The target is a CARD domain-containing protein from Mytilus.

Target sequence: MLHTHQIQLQKNYMMFVHGVDCKTDIADHLYQSDVLSTDEKEEICNSALTELESNRILYHILFWKGEDAYTHLLEALKHGEYQDVATEMEKTELSDQEIQLCQIGKYNKV

Starting minibinder sequence: SNSESWVYLYQFPVGDSVINIMIEVRADGSFYVLIRPKNLTLEAINEAIKEVEEMIEEVKNDPEKKVLYKGLKAALKILKEKKKELEASQ

The two are predicted to dock like this:
Amino acid sequence: MLHTHQIQLQKNYMMFVHGVDCKTDIADHLYQSDVLSTDEKEEICNSALTELESNRILYHILFWKGEDAYTHLLEALKHGEYQDVATEMEKTELSDQEIQLCQIGKYNKV
Amino acid sequence: SNSESWVYLYQFPVGDSVINIMIEVRADGSFYVLIRPKNLTLEAINEAIKEVEEMIEEVKNDPEKKVLYKGLKAALKILKEKKKELEASQ
């Protein structure tokens, strides 16, 4: 995922993780788009998980995926009847200062 | 200053694999920690513990990183619990 997309996703963490049920259309769309592997889709869609637990796992997986993952996530949200969530994520703007501060805050890669 | 976001994400290379740590700051001030992959080796867990301990030392005296310090302490607790479980499941 591009760094700017990672920041957009971080700024919307609570809305996504607490506002979505990803186990149905979203996970299927991301699998069909080759964003999720079979094992990842099965992990997310495990019936023993709560919606919140599944959303946290999906969020964590997506954060480190390739550069097209954010675009596919937005498409999946729109198809899954979460167009309001997708719209808020698309509206998220980042200042140069915010981008720089987030990079510093992750940093400790020493 | 560092952003006090609702989530912190870290990625550590260990051998040919990567360890991912997500720390959610919940509204009540508690933490939820997710560590991936689920099936870590003992070697990978030991390396992750070392990395998190170094991060704790780096930030523990920085008043602007107090939330991160507490989140890293929560992550360390989970890693040590996973280590203990793995050692017991010989």

All structures and binding changes here are a model's predictions for each variant, not measurements.

## Trial 1: Q11W+E24V

Problem: The starting design is the first reference. Its Q11, on strand 1, rests against target W64. Its E24, on strand 2, touches and hydrogen-bonds to target Y13 and forms a salt bridge with target R56. What does Q11W+E24V do?

Solution: It brings a large predicted loss, and the binder has no reliable placement. Valine cannot make glutamate's polar bonds, a plausible cause, though the bulky tryptophan may contribute.

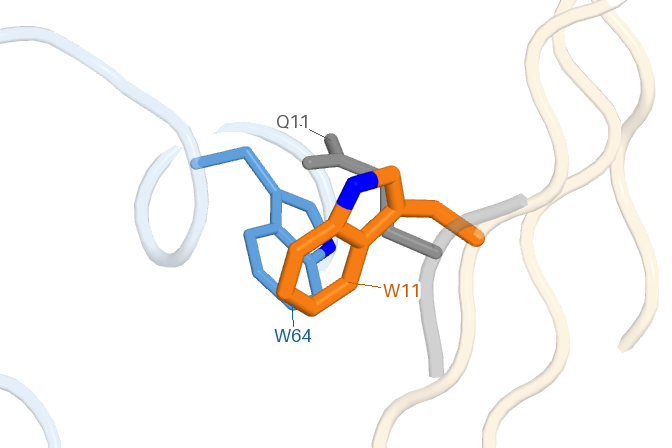
Q11W beside target W64, overlaid on the reference pose, with the old side chain gray, the new one orange and the target blue. Here and below, any dashes link polar atoms that lie close in one sampled model; only those that persist from model to model count as bonds in the text.

## Trial 2: E24N+E58Q

Problem: Binder E24 links target Y13 and R56, while E58, on binder helix 1, has no stable contact. What if E24N+E58Q turns both acids into amides?

Solution: The modelled interaction gets weaker and the pose becomes uncertain. Asparagine can hydrogen-bond, but it is shorter and uncharged, so it probably cannot serve both partners.

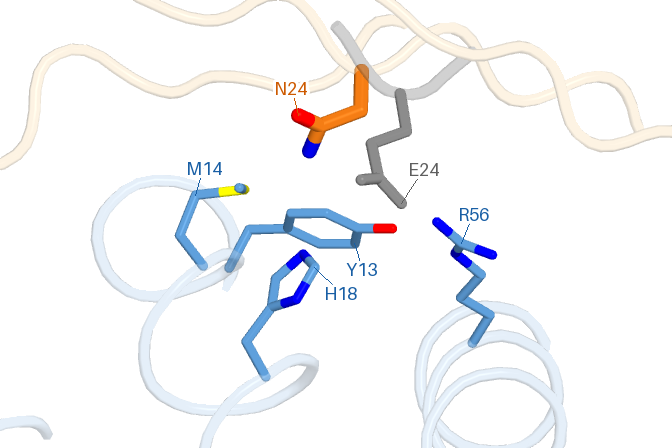
E24N on the reference pose, near target Y13, M14, H18 and R56.

## Trial 3: Y32R+E58D

Problem: Binder Y32, on strand 3, lies against target R56, and binder E58 has no lasting partner. How does Y32R+E58D fare?

Solution: Predicted binding is about level, and the reference stays. The arginine still touches target R56 despite their like charges, and the aspartate hydrogen-bonds to target Y107. These effects may cancel, or both may be minor.

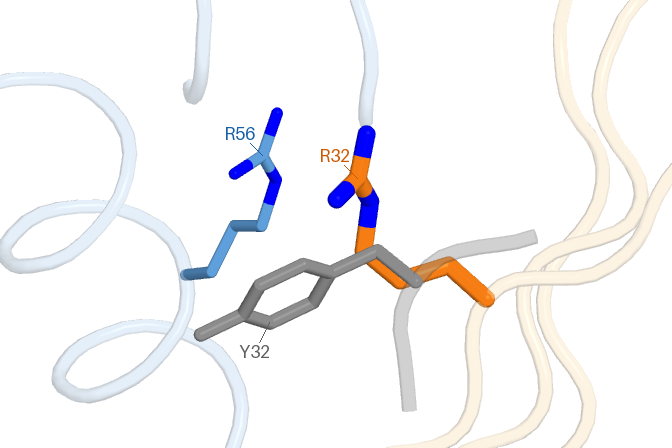
Y32R next to target R56.

## Trial 4: L9W+R36Y

Problem: Binder L9, on strand 1, nestles against target Y59, H60 and F63. Binder R36, on strand 3, forms a salt bridge with target E43 and touches H60 and I61. What follows from L9W+R36Y?

Solution: The predicted loss is large, with no dependable pose. Tryptophan may crowd the leucine's site, and tyrosine lacks the charge to pair with target E43.

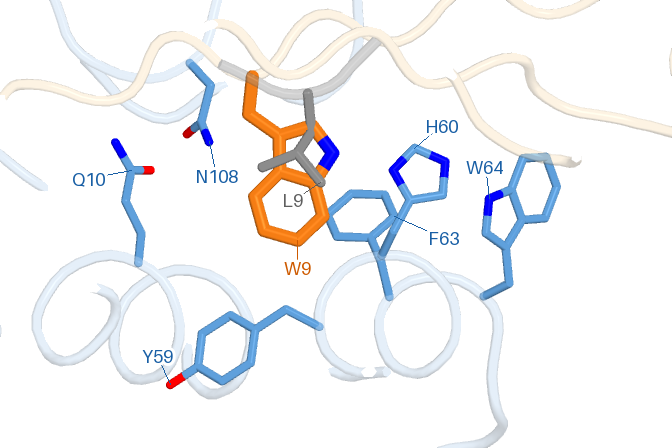
L9W among target Q10, Y59, H60, F63, W64 and N108.

## Trial 5: E24Q+Y32F

Problem: Binder E24 and Y32 both meet target R56, and E24 also bonds to target Y13. E24Q+Y32F removes a charge and a hydroxyl while roughly preserving shape. What happens?

Solution: The modelled interaction gets much weaker, and the binder's position is unclear. Glutamine has glutamate's reach, which suggests that the charge matters, although neither mutation is tested alone.

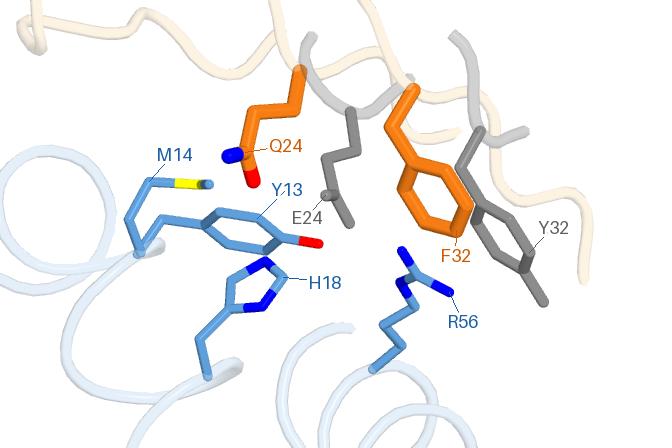
E24Q+Y32F overlaid on the reference pose, with target Y13, M14, H18 and R56.

## Trial 6: N20Y+L34I

Problem: Binder N20, on strand 2, touches target H60 and hydrogen-bonds to W64. Binder L34, on strand 3, covers target R56, I57 and H60. What does N20Y+L34I change?

Solution: Predicted binding holds about steady, so neither mutation is kept. The pose shifts: tyrosine lies against target H60 and W64, isoleucine misses I57, and binder V7 stops packing against target Q10. Aromatic packing may offset the lost contacts.

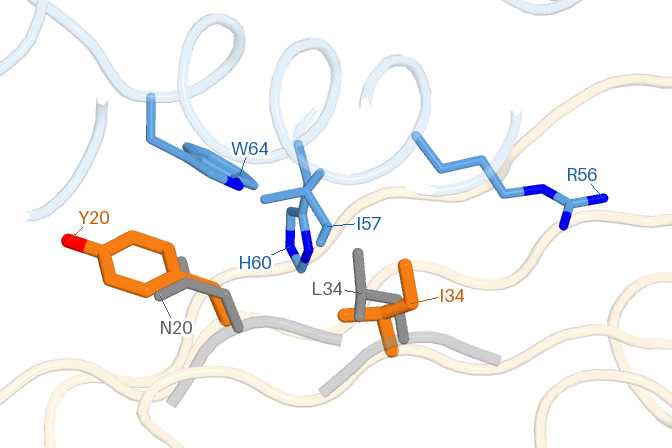
N20Y+L34I with target R56, I57, H60 and W64.

## Trial 7: Y32F+R36W

Problem: On binder strand 3, Y32 leans on target R56, and R36 pairs with target E43 beside H60 and I61. How does Y32F+R36W compare?

Solution: A large predicted loss follows, leaving no trustworthy pose. As in trial 4, an aromatic ring replaces binder R36, so the missing salt bridge is a suspect. Y32F cannot be cleared, since it also appears in trial 5.

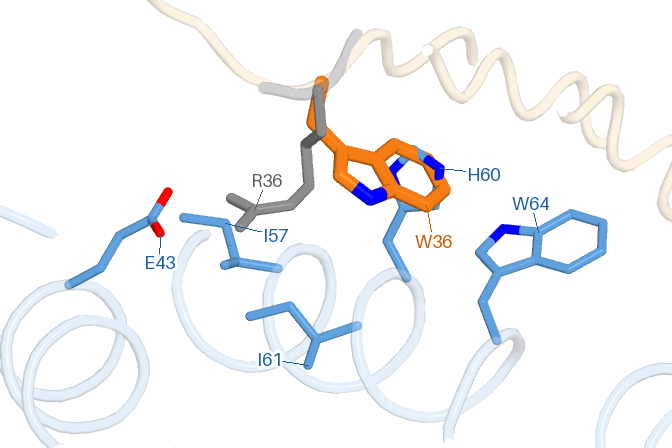
R36W on the reference pose, near target E43, I57, H60, I61 and W64.

## Trial 8: Y10F+E24W

Problem: Binder Y10, on strand 1, only grazes target W64, G105, K106 and N108, whereas binder E24 bonds to target Y13 and R56. What comes of Y10F+E24W?

Solution: Modelled binding weakens sharply, and the pose is unresolved. Placing a large neutral ring at the acid's site seems a likelier cause than removing a peripheral hydroxyl.

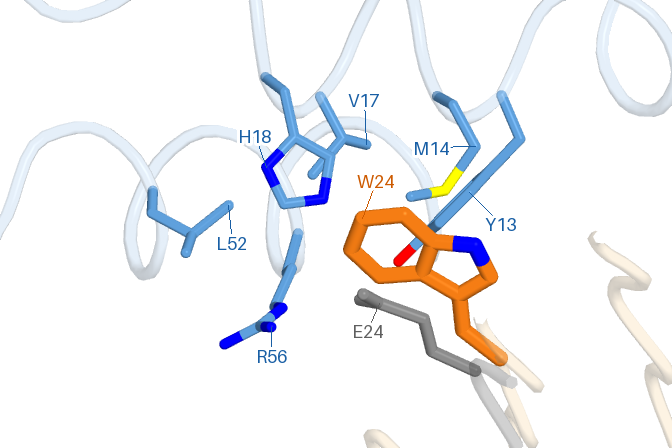
E24W on the reference pose, with target Y13, M14, V17, H18, L52 and R56.

## Trial 9: S1M+N20I

Problem: S1, at the binder's tip, has no regular contact, while binder N20 meets target H60 and W64. What if S1M+N20I makes both hydrophobic?

Solution: The result is a large predicted loss with an uncertain pose. Tyrosine gives up the same hydrogen bond to target W64 in trial 6 without a net cost, so isoleucine's branched shape may be the trouble. S1M could also play a part.

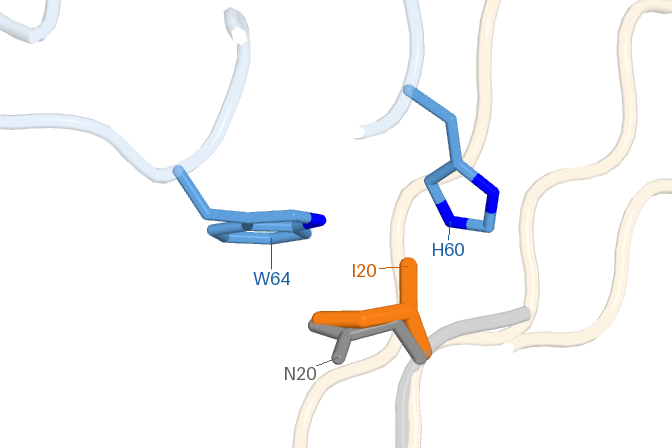
N20I laid onto the reference pose, beside target H60 and W64.

## Trial 10: Q11K+L68F

Problem: Binder Q11 touches target W64, and L68, on binder helix 2, has no consistent target contact. Where does Q11K+L68F lead?

Solution: It leads to a predicted loss, with no reliable placement. A positive charge may suit this site poorly, or the larger phenylalanine may disturb the binder's own packing.

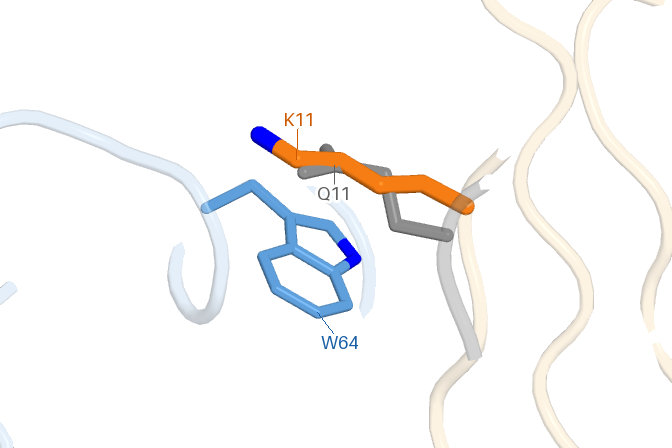
Q11K beside target W64.

## Trial 11: Q11M+E24M

Problem: Binder Q11 meets target W64, and binder E24 meets target Y13 and R56. How do two flexible, nonpolar side chains, Q11M+E24M, perform?

Solution: The modelled interaction gets far weaker, without a settled pose. Every E24 replacement tried removes the charge and accompanies a loss, which points to the salt bridge, though each comes with another mutation.

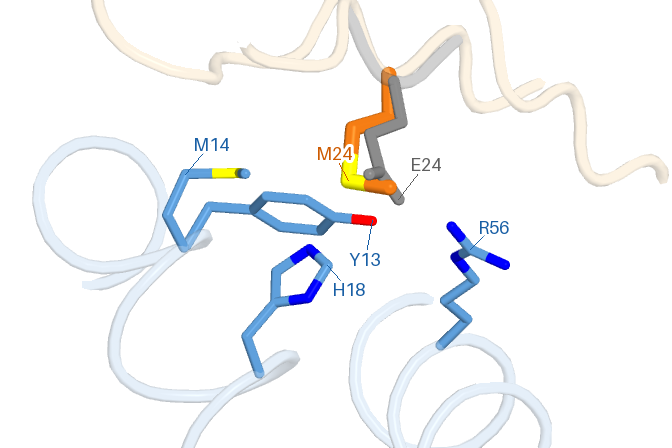
E24M overlaid on the reference pose, near target Y13, M14, H18 and R56.

## Trial 12: W6R+P13I

Problem: On binder strand 1, W6 rests on target M14 and P13 has no stable contact. What is the effect of W6R+P13I?

Solution: A predicted gain makes this the new reference. The pose shifts and the arginine leaves target M14. Binder I13 forms backbone hydrogen bonds with target Y107 and K109 and touches N108. Binder Q11 adds backbone bonds to target G105 and Y107, and binder V14 reaches target K109.

Proline has no backbone NH to donate, so replacing it plausibly lets the two strands pair as in a β-sheet. The share due to W6R is unknown.

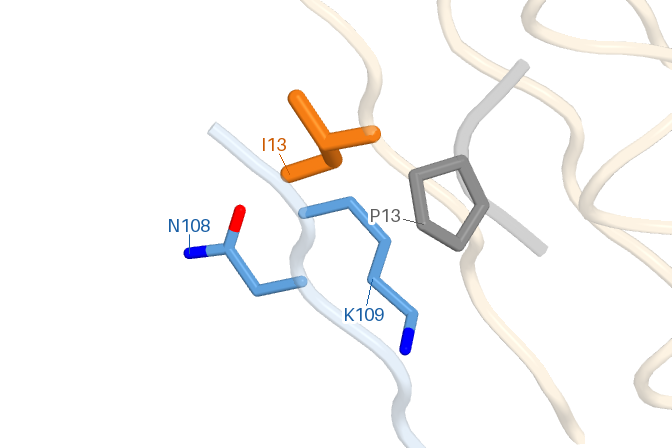
P13I with target N108 and K109.

## Trial 13: I35V

Problem: Binder I35, on strand 3, makes no lasting contact with the target. Does trimming a methyl group with I35V matter?

Solution: The modelled interaction gets stronger, and I35V joins the reference. Valine has no regular target contact either, but binder L9 gains a backbone hydrogen bond with target Q103. The sheet may settle differently, though the contacts do not show how.

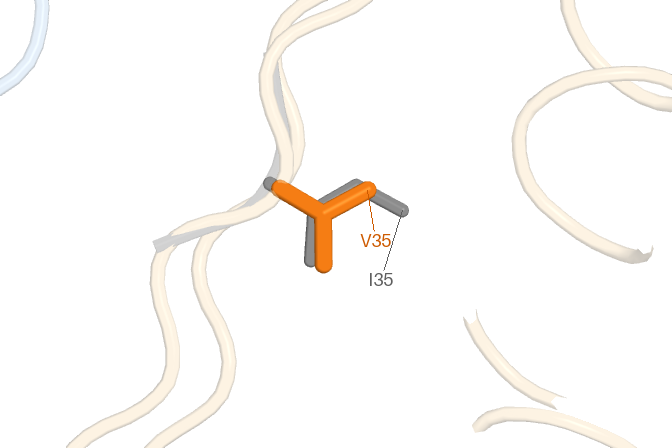
I35V, with no target residue near enough to draw.

## Trial 14: L9F+L34V

Problem: Binder L9 now touches target Q10, Y59, F63 and W64, and its backbone pairs with target Q103 and G105. Binder L34 lies on target I57 and H60. What if L9F+L34V enlarges one and shrinks the other?

Solution: There is a large predicted loss and no dependable pose. Like tryptophan earlier, phenylalanine may be too bulky here, while valine may leave a gap.

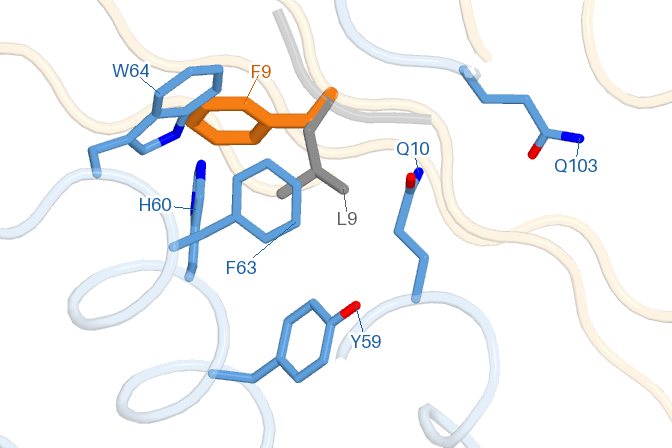
L9F on the reference pose, among target Q10, Y59, H60, F63, W64 and Q103.

## Trial 15: L9M+N20E

Problem: Binder L9 contacts both the target's helices and its strand, while binder N20 rests on target H60 and W64. How does L9M+N20E do?

Solution: Modelled binding becomes much weaker. Methionine trades target Q10 for H60 and loses the backbone bond to Q103, while glutamate touches only target W64. Looser strand pairing or a poorly accommodated charge could be responsible.

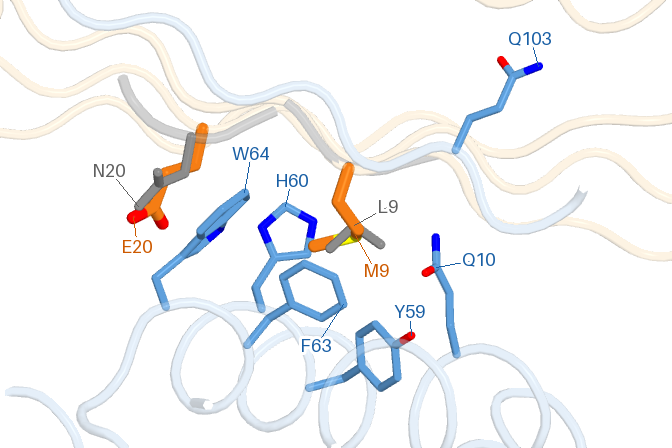
L9M+N20E with target Q10, Y59, H60, F63, W64 and Q103.

## Trial 16: E47V

Problem: Binder E47, on helix 1, just brushes target K109. What does E47V do on its own?

Solution: It gives a predicted loss. Valine finds no stable partner, and binder M55 loses contact with target Y107. Opposite charges attract without tight packing, so the glutamate may help hold this helix near the target's strand.

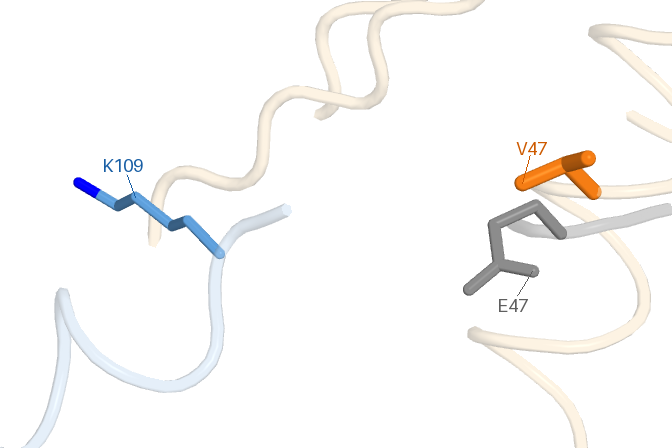
E47V near target K109.

## Trial 17: L9N+Y32V

Problem: Binder L9 sits among target Q10, Y59, F63 and W64, and binder Y32 lies against target R56. What happens with L9N+Y32V?

Solution: The modelled interaction strengthens, and both mutations enter the reference. Asparagine hydrogen-bonds to target Y59, touches Y59 and F63, and keeps the backbone bonds to Q103 and G105. Valine still meets target R56. A compact polar residue may suit position 9, but the credit cannot be divided.

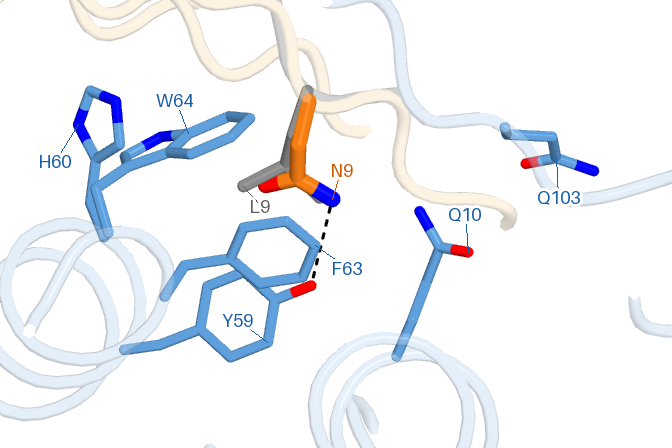
L9N among target Q10, Y59, H60, F63, W64 and Q103.

## Trial 18: N20M+R36I

Problem: Binder N20 touches target H60 and W64, with a backbone hydrogen bond to H60. Binder R36 still pairs with target E43 and contacts H60 and I61. How does N20M+R36I fare?

Solution: The predicted loss is large and the pose uncertain. Losing the salt bridge would explain all the R36 variants, although methionine may also fit poorly at position 20.

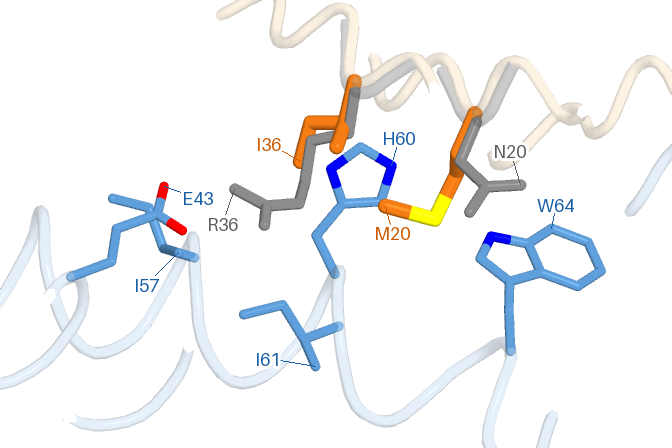
N20M+R36I on the reference pose, with target E43, I57, H60, I61 and W64.

## Trial 19: S5T+V18T

Problem: Binder S5, in a loop, touches target M14, while binder V18, on strand 2, has no consistent contact. What does S5T+V18T bring?

Solution: It brings a predicted gain, and both mutations are kept. Binder T5 still meets target M14 and T18 still lacks a partner, so the contacts leave the gain unexplained.

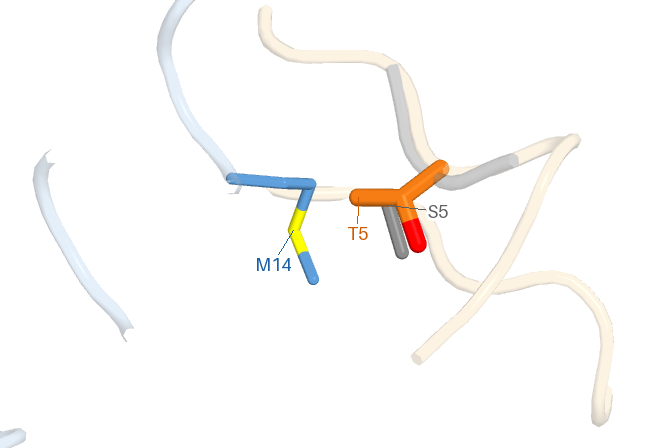
S5T beside target M14.

## What this target wants

The best design carries S5T+W6R+L9N+P13I+V18T+Y32V+I35V, with a confidently modelled interface and a large predicted gain over the start.

Final sequence: SNSETRVYNYQFIVGDSTINIMIEVRADGSFVVLVRPKNLTLEAINEAIKEVEEMIEEVKNDPEKKVLYKGLKAALKILKEKKKELEASQ

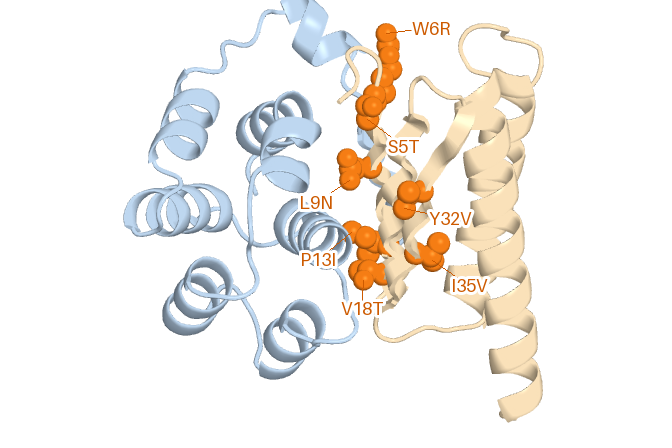
The final complex, with the target pale blue, the binder pale orange and the mutated side chains as orange spheres.

The predictions favor a binder whose first strand pairs with the target's Q103 to K109 segment through the backbones of positions 9, 11 and 13. That appears to call for a residue with a free backbone NH at 13, such as isoleucine. At 9 they favor compact asparagine, which bonds to target Y59, and at 11 the original glutamine against target W64.

They also favor complementary charges: binder E24 for target R56, binder R36 for target E43, and binder E47 for target K109. Only E47 is tested alone. Nonpolar binder V7, M22 and L34 cover the target's helices around Y13, I57, Y59 and H60, though V7 and M22 are never varied. Binder N20 sits against target H60 and W64, position 32 accepts valine, and valine at 35 seems to help indirectly.

With the caution that most mutations come in pairs, the predictions argue against neutralizing those three binder charges, placing large aromatics or methionine at 9, keeping proline at 13, or putting isoleucine, methionine or glutamate at 20.